The target was an IrrE N-terminal-like domain-containing protein: MNEYLKAVLNWGFEQGVGYQLCYRLSPVTPSGSNPKSKTVVINMNWHDPAQLPYQAAHEIGHVLNQDSGSLYMFTPSKVRYEGEANKRAIDILVPIYFEDVYPEDANIQEFLDSFHIPEKMRDWATDSIRKYYA

The starting binder was this nanobody, numbered sequentially along its chain: QVQLVESGGGLVQVGGSLRLSCVVSGSVSDNSAIGWYRQAPGKRREMVADIFDDGFTLYAGSVKGRFTISRDNAKKTSYLQMNNVKPEDTGVYYCRLNFDSSYWGQGTQVTVSS

Predicted starting complex, target first:
Amino acid sequence: MNEYLKAVLNWGFEQGVGYQLCYRLSPVTPSGSNPKSKTVVINMNWHDPAQLPYQAAHEIGHVLNQDSGSLYMFTPSKVRYEGEANKRAIDILVPIYFEDVYPEDANIQEFLDSFHIPEKMRDWATDSIRKYYA
Amino acid sequence: QVQLVESGGGLVQVGGSLRLSCVVSGSVSDNSAIGWYRQAPGKRREMVADIFDDGFTLYAGSVKGRFTISRDNAKKTSYLQMNNVKPEDTGVYYCRLNFDSSYWGQGTQVTVSS
């Protein structure tokens, strides 16, 4: 199991977020979550293994944000819930990734590339990294 | 065909110790995690500790430093050593096997008394 994935699952476990590892799902089935049961489901057969720590952190984000609740019913687009989960995922990953990295060596592009994080999240990631070293 | 049997529950005084065991029977592949959850009356079932087949452990923040999880792969057994127990540790403790699906035991009652 990827060391970063272990760190993310450990972080979630300490927050009361459970996990289920699945090895027999389709390689194109994304990981998921159930905020009501506070559980994430990680597709260990995902076609892009480098992205798994980001997927896990994203799904933990849904659980912590309680995205399966009534706010979804009042918002016409699930894009808002996904955007907030993406931001939370980055905030979880930044301390894990940069733990042993000096500020002068911090590289935003290397961080994004390590987890295949979408380029649209660059500004949030930059801010999260800046706050981590502040 | 997978069965999990918990044992070792009972009455324990505040500050005391108790050791739970979970024996897994049936056909089980490698890459499994064996862990412990608990449920107090009126509360949701919560995670306590988990251990992977390679020895990597997870602990809930509420038990870290007080509980220790271990496993004996030859005996297909997980152990939960509960030290310095508190009233909030009272509940039914369930063993869980995590591999593609979750498999659960029937539970063992732990009651912490003052």

All structures and outcomes here came from computational prediction rather than measurement, and real binding may differ.

## Round 1: three loops

We begin with N31K+L58M+F99Y, which made predicted binding stronger. In CDR2, leucine 58 had rested against the target's N10, F13 and Y19, and the longer, flexible methionine also reached L9. Position 31 in CDR1 still only grazed the target's Y23, while position 99 in CDR3 still packed against it. The added hydrophobic contact may have helped, but the changes were not tested separately. This design became the template.

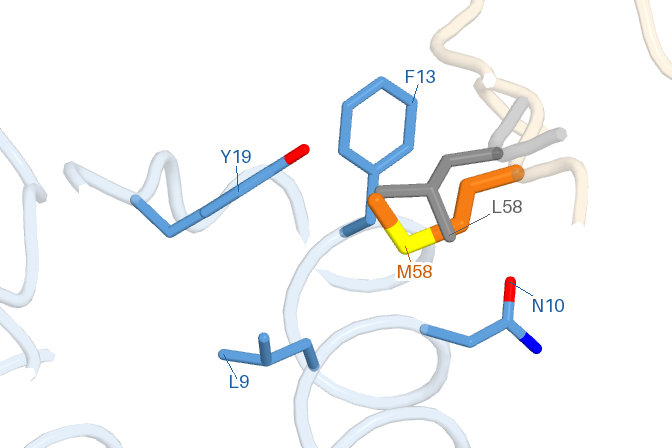
L58M beside target residues L9, N10, F13 and Y19, with the old side chain gray, the new one orange and the target's residues blue. Throughout, dashed lines are the polar contacts of just the one model drawn; the text goes by what most predictions agree on, which may be fewer bonds.

## Round 2: CDR1 and CDR3

Next came A33V+S102W, and predicted affinity was higher. Serine 102 had hydrogen-bonded to the target's Q20. Tryptophan instead laid its broad ring against Y19, Q20 and T39 and bonded to the Y19 backbone. Valine 33 made only glancing contact with the target.

Elsewhere, the binder's R96 lost its hydrogen bonds to the target's Y19 and Q20, and the binder's N98 lost its bond to Q20. The new packing perhaps outweighed those losses. Both changes joined the template.

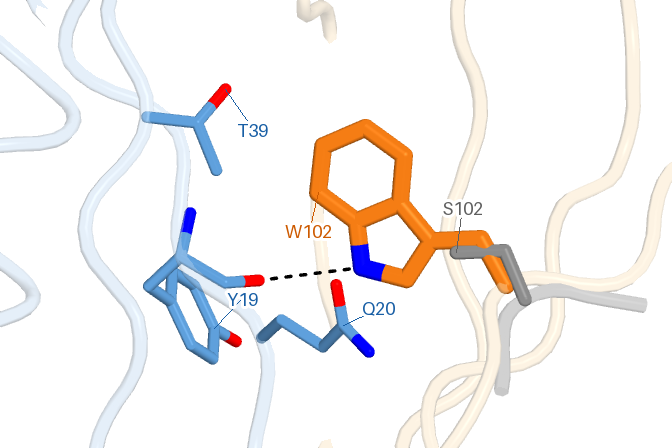
S102W with target residues Y19, Q20 and T39.

## Round 3: positions 58 and 102

M58I+W102G was strongly disfavored by the calculation. No reliable bound structure emerged, so we can only reason from what was removed: the methionine on the target's helix at L9, N10 and F13, and the tryptophan on its strand at Y19 and Q20. Either loss could have mattered, and the template stayed.

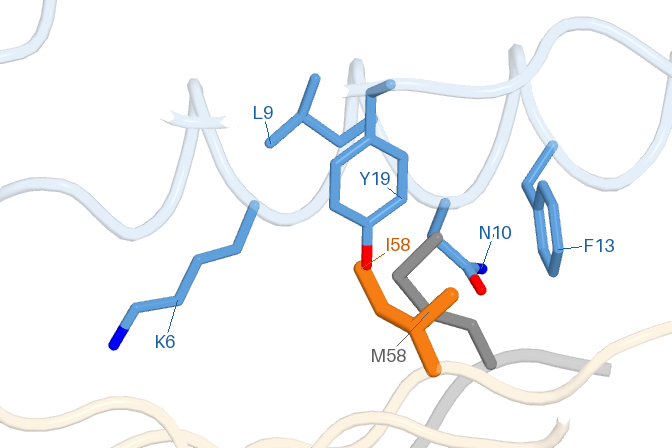
M58I with target residues K6, L9, N10, F13 and Y19.

## Round 4: two CDR2 positions

With F52W+M58R, predicted binding was much weaker, and the binder could not be placed with confidence. Phenylalanine 52 had touched the target's M1, K6 and Y19. Tryptophan may have been too bulky there, or arginine 58 may have brought an unwelcome charge beside the target's L9 and F13. Neither was kept.

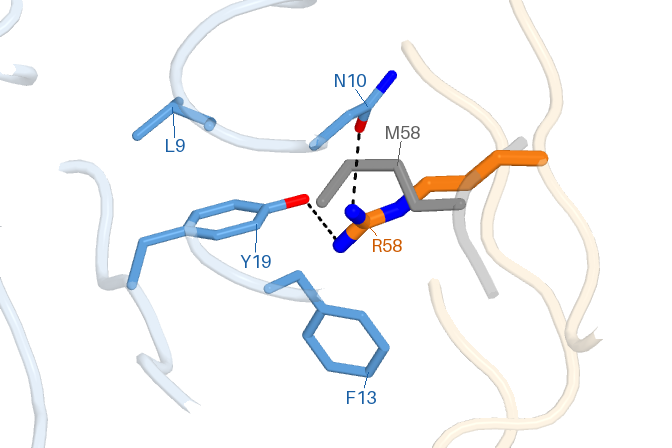
M58R with target residues L9, N10, F13 and Y19.

## Round 5: position 102

W102G on its own gave a far lower predicted affinity. Glycine has no side chain to cover the target's Y19, Q20 and T39, and it held no consistent contact. Removing the tryptophan was thus enough for a large loss, whatever isoleucine had done in round 3. The template kept W102.

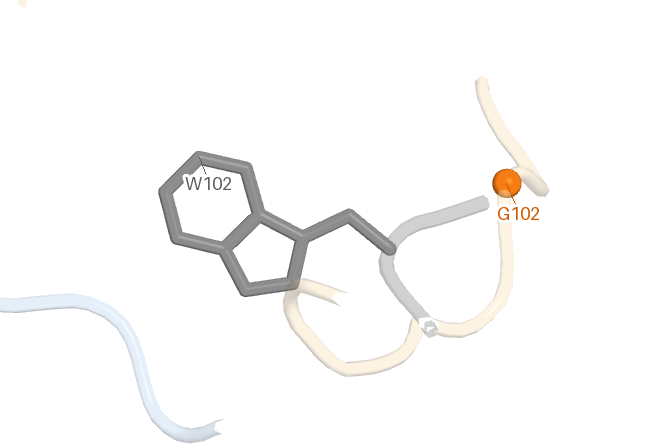
W102G, with the old binder laid onto the new pose and no target residue near enough to draw.

## Round 6: position 100

D100Y was computed to be highly unfavorable. Consider what this CDR3 aspartate had done: it formed a salt bridge with the target's R24 and hydrogen-bonded with Q20 and the backbone of L21, Y23 and R24. Tyrosine still leaned on Y23 and R24 but kept none of those polar links.

The binder's N98 and W102 also lost their bonds to the target's Y19 backbone, and its Y99 left the target's Y23. The aspartate apparently anchored the loop, and it stayed.

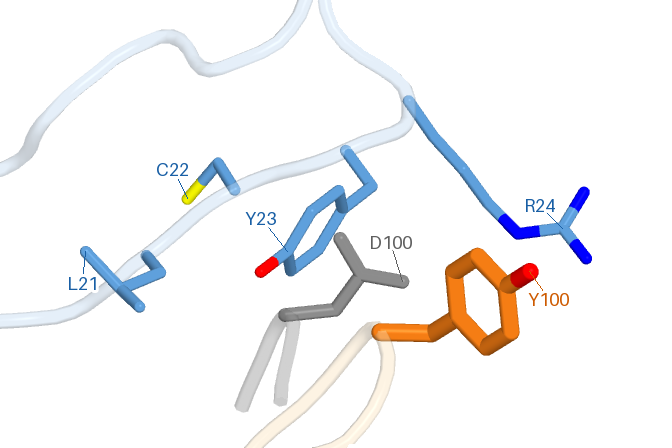
D100Y with target residues L21, C22, Y23 and R24.

## Round 7: positions 50 and 58

For D50A+M58V, predicted binding was far weaker, with no dependable placement of the binder. Aspartate 50 in CDR2 had touched the target's F13 and Y19 and hydrogen-bonded to Y19. An alanine side chain cannot make that bond, and valine has less reach than methionine. We could not separate the two effects, and the template was unchanged.

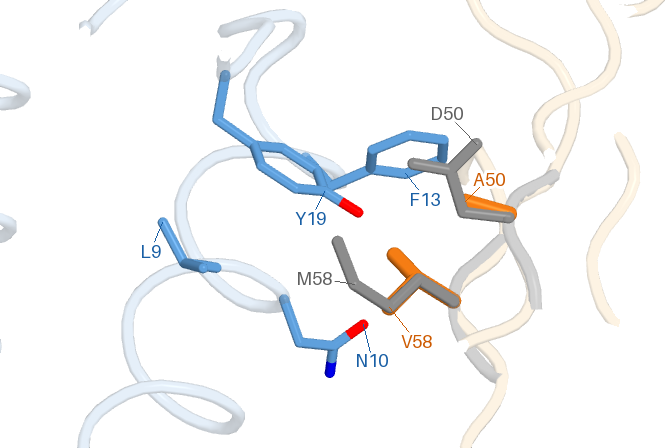
M58V+D50A with target residues L9, N10, F13 and Y19, the variant laid onto the earlier design's pose.

## Round 8: position 101

S101G left predicted affinity about the same. This CDR3 serine had only brushed the target's Q20, and glycine brushed Q20, L21 and C22. The binder's N98 gained packing on the target's L21, while its D100 lost a bond to Q20. The serine side chain seemed to contribute little, but with no clear gain the template stood.

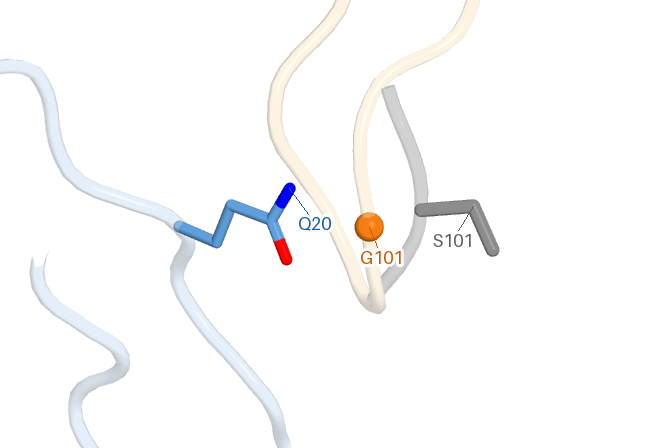
S101G with target residue Q20.

## Round 9: position 100

The calculation strongly disfavored D100V. Valine, close to aspartate in size but uncharged, scarcely reached the target's Y23 and R24, and the salt bridge and hydrogen bonds were gone. The binder's N98 and W102 lost their hold on the target's Y19. Taken with round 6, this suggested that the aspartate's chemistry mattered more than its size. The template kept it.

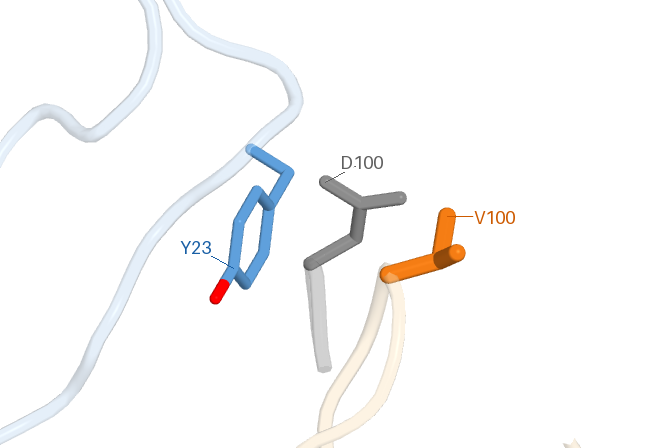
D100V with target residue Y23, the old binder laid onto the new pose.

## Round 10: positions 56 and 99

F56L+Y99N lowered predicted affinity sharply. In CDR2, phenylalanine 56 had covered the target's K6 and N10, whereas leucine reached only K6. Asparagine 99 traded the tyrosine's packing on the target's Y23 for a backbone hydrogen bond to Q20. The binder's D100 lost its bonds to the target's Q20 and L21, and W102 lost its bond to Y19. Either ring may have helped to seat the binder, and both stayed in the template.

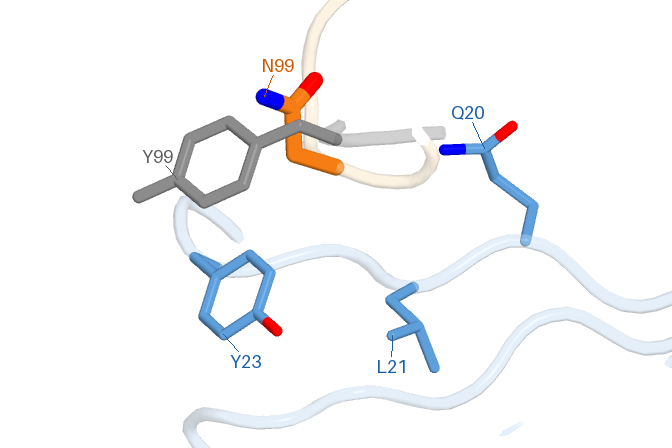
Y99N with target residues Q20, L21 and Y23.

## Round 11: positions 98 and 100

Predicted binding was weaker with N98S+D100L. Asparagine 98 had bonded to the backbone of the target's Y19 and L21, but the shorter serine found no lasting contact. Leucine 100 merely skimmed the target's R24, and the binder's Y99 and W102 slipped off the target's Y23 and Y19. The binder's K64 gained packing on the target's E14. The contacts did not explain why this loss was milder than in rounds 6 and 9. The template stood.

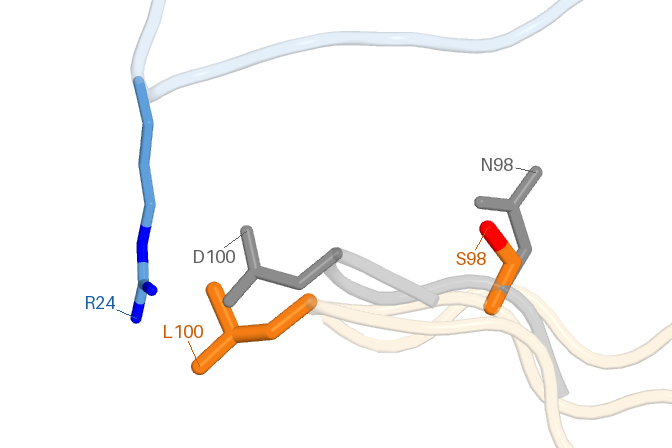
D100L+N98S with target residue R24, the old binder laid onto the new pose.

## Round 12: positions 52 and 56

F52R+F56W was computed to be very unfavorable and yielded no trustworthy complex. Both phenylalanines had lain against the target's K6. Arginine might have been repelled by that lysine, or tryptophan might have crowded K6 and N10. Neither change was adopted.

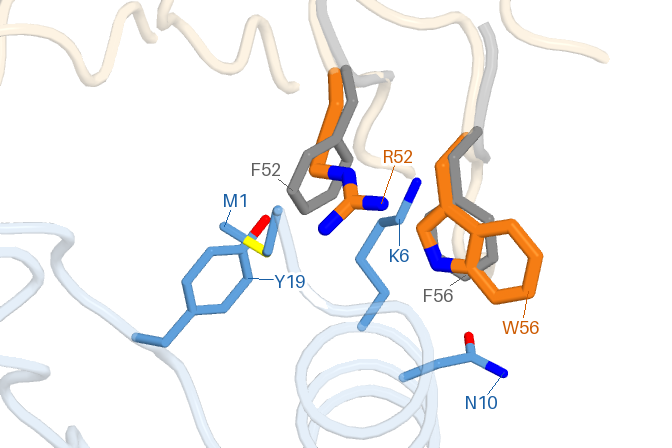
F52R+F56W with target residues M1, K6, N10 and Y19, the variant laid onto the earlier design's pose.

## Round 13: position 58

After M58N, predicted affinity was much lower. Asparagine gained a hydrogen bond to the target's N10 and still touched F13, but no longer reached L9 or Y19. The binder's W102 also lost contact with the target's Y19. A polar bond, it seemed, was a poor exchange for hydrophobic reach, so methionine remained.

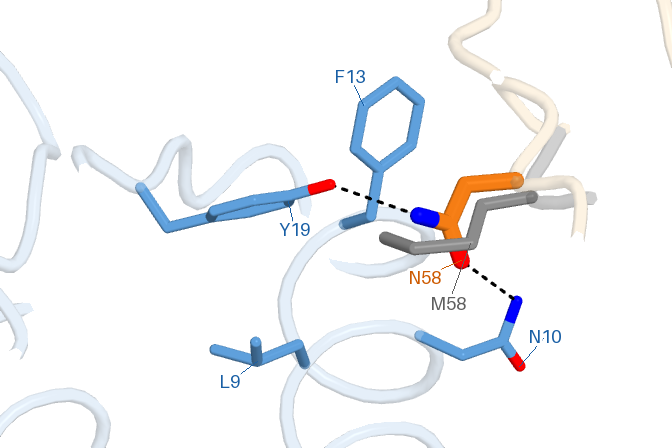
M58N with target residues L9, N10, F13 and Y19.

## Round 14: position 52

F52L was favored by the calculation. Leucine kept the contacts with the target's M1 and K6 and gave up the one with Y19, while the binder's N98 gained packing on the target's Q20. A smaller hydrophobic residue may have let the loops settle better, though the contacts alone did not establish that. This became the new template.

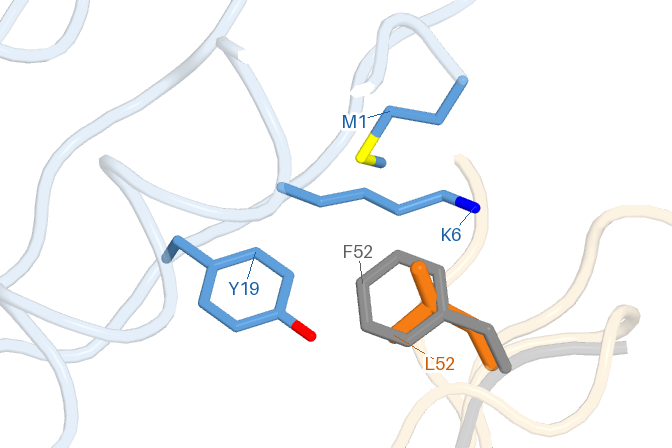
F52L with target residues M1, K6 and Y19.

## Round 15: positions 59 and 100

Y59G+D100Y made predicted binding much weaker. Position 59 in CDR2 only grazed the target's N10, F13 and E14, before and after. Tyrosine 100 rested on the target's R24 without the aspartate's salt bridge or hydrogen bonds. The binder's K31 lost contact with the target's Y23, and its N98 with Y19 and Q20. Round 6 suggested that D100Y could account for the loss by itself. The template was retained.

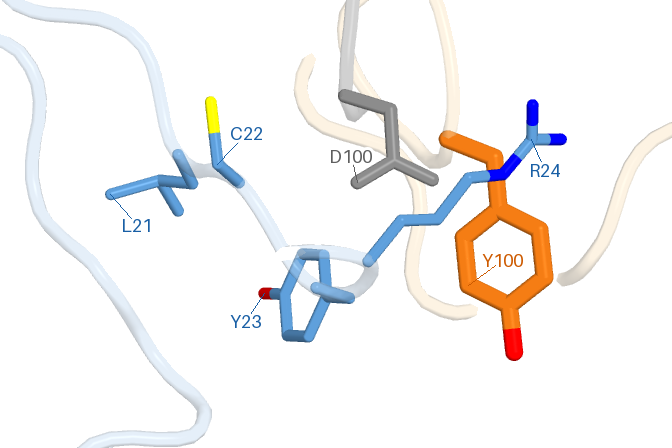
D100Y with target residues L21, C22, Y23 and R24.

## What the predictions favored

The best design came from round 14 and carried N31K+A33V+F52L+L58M+F99Y+S102W. It had a confidently modelled interface and much stronger predicted binding than the start.

Its sequence was: QVQLVESGGGLVQVGGSLRLSCVVSGSVSDKSVIGWYRQAPGKRREMVADILDDGFTMYAGSVKGRFTISRDNAKKTSYLQMNNVKPEDTGVYYCRLNYDSWYWGQGTQVTVSS

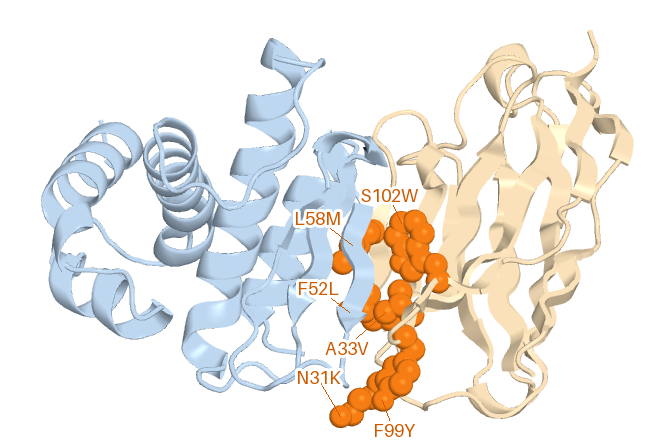
The final complex, with the target pale blue, the binder pale orange and the side chains that differ from the start as orange spheres.

So what did this target want? Along its strand and the following loop, the predictions favored aspartate at binder position 100, pairing with R24 and the nearby backbone, and a large aromatic at 102, covering Y19, Q20 and T39. On its helix they favored a long hydrophobic side chain at 58, with leucine preferred to phenylalanine at 52.

The binder's D50 and N98 supplied hydrogen bonds, and its F56 and Y99 supplied aromatic packing, though each was changed only in combination. Its M47 packing near the target's F13, and the salt bridges from its D54 and K64 to the target's K6 and E14, went untested.

The predictions argued against tyrosine or aliphatic residues at 100, glycine at 102 and asparagine at 58. Less certainly, they also argued against arginine, valine or isoleucine at 58, and arginine or tryptophan at 52.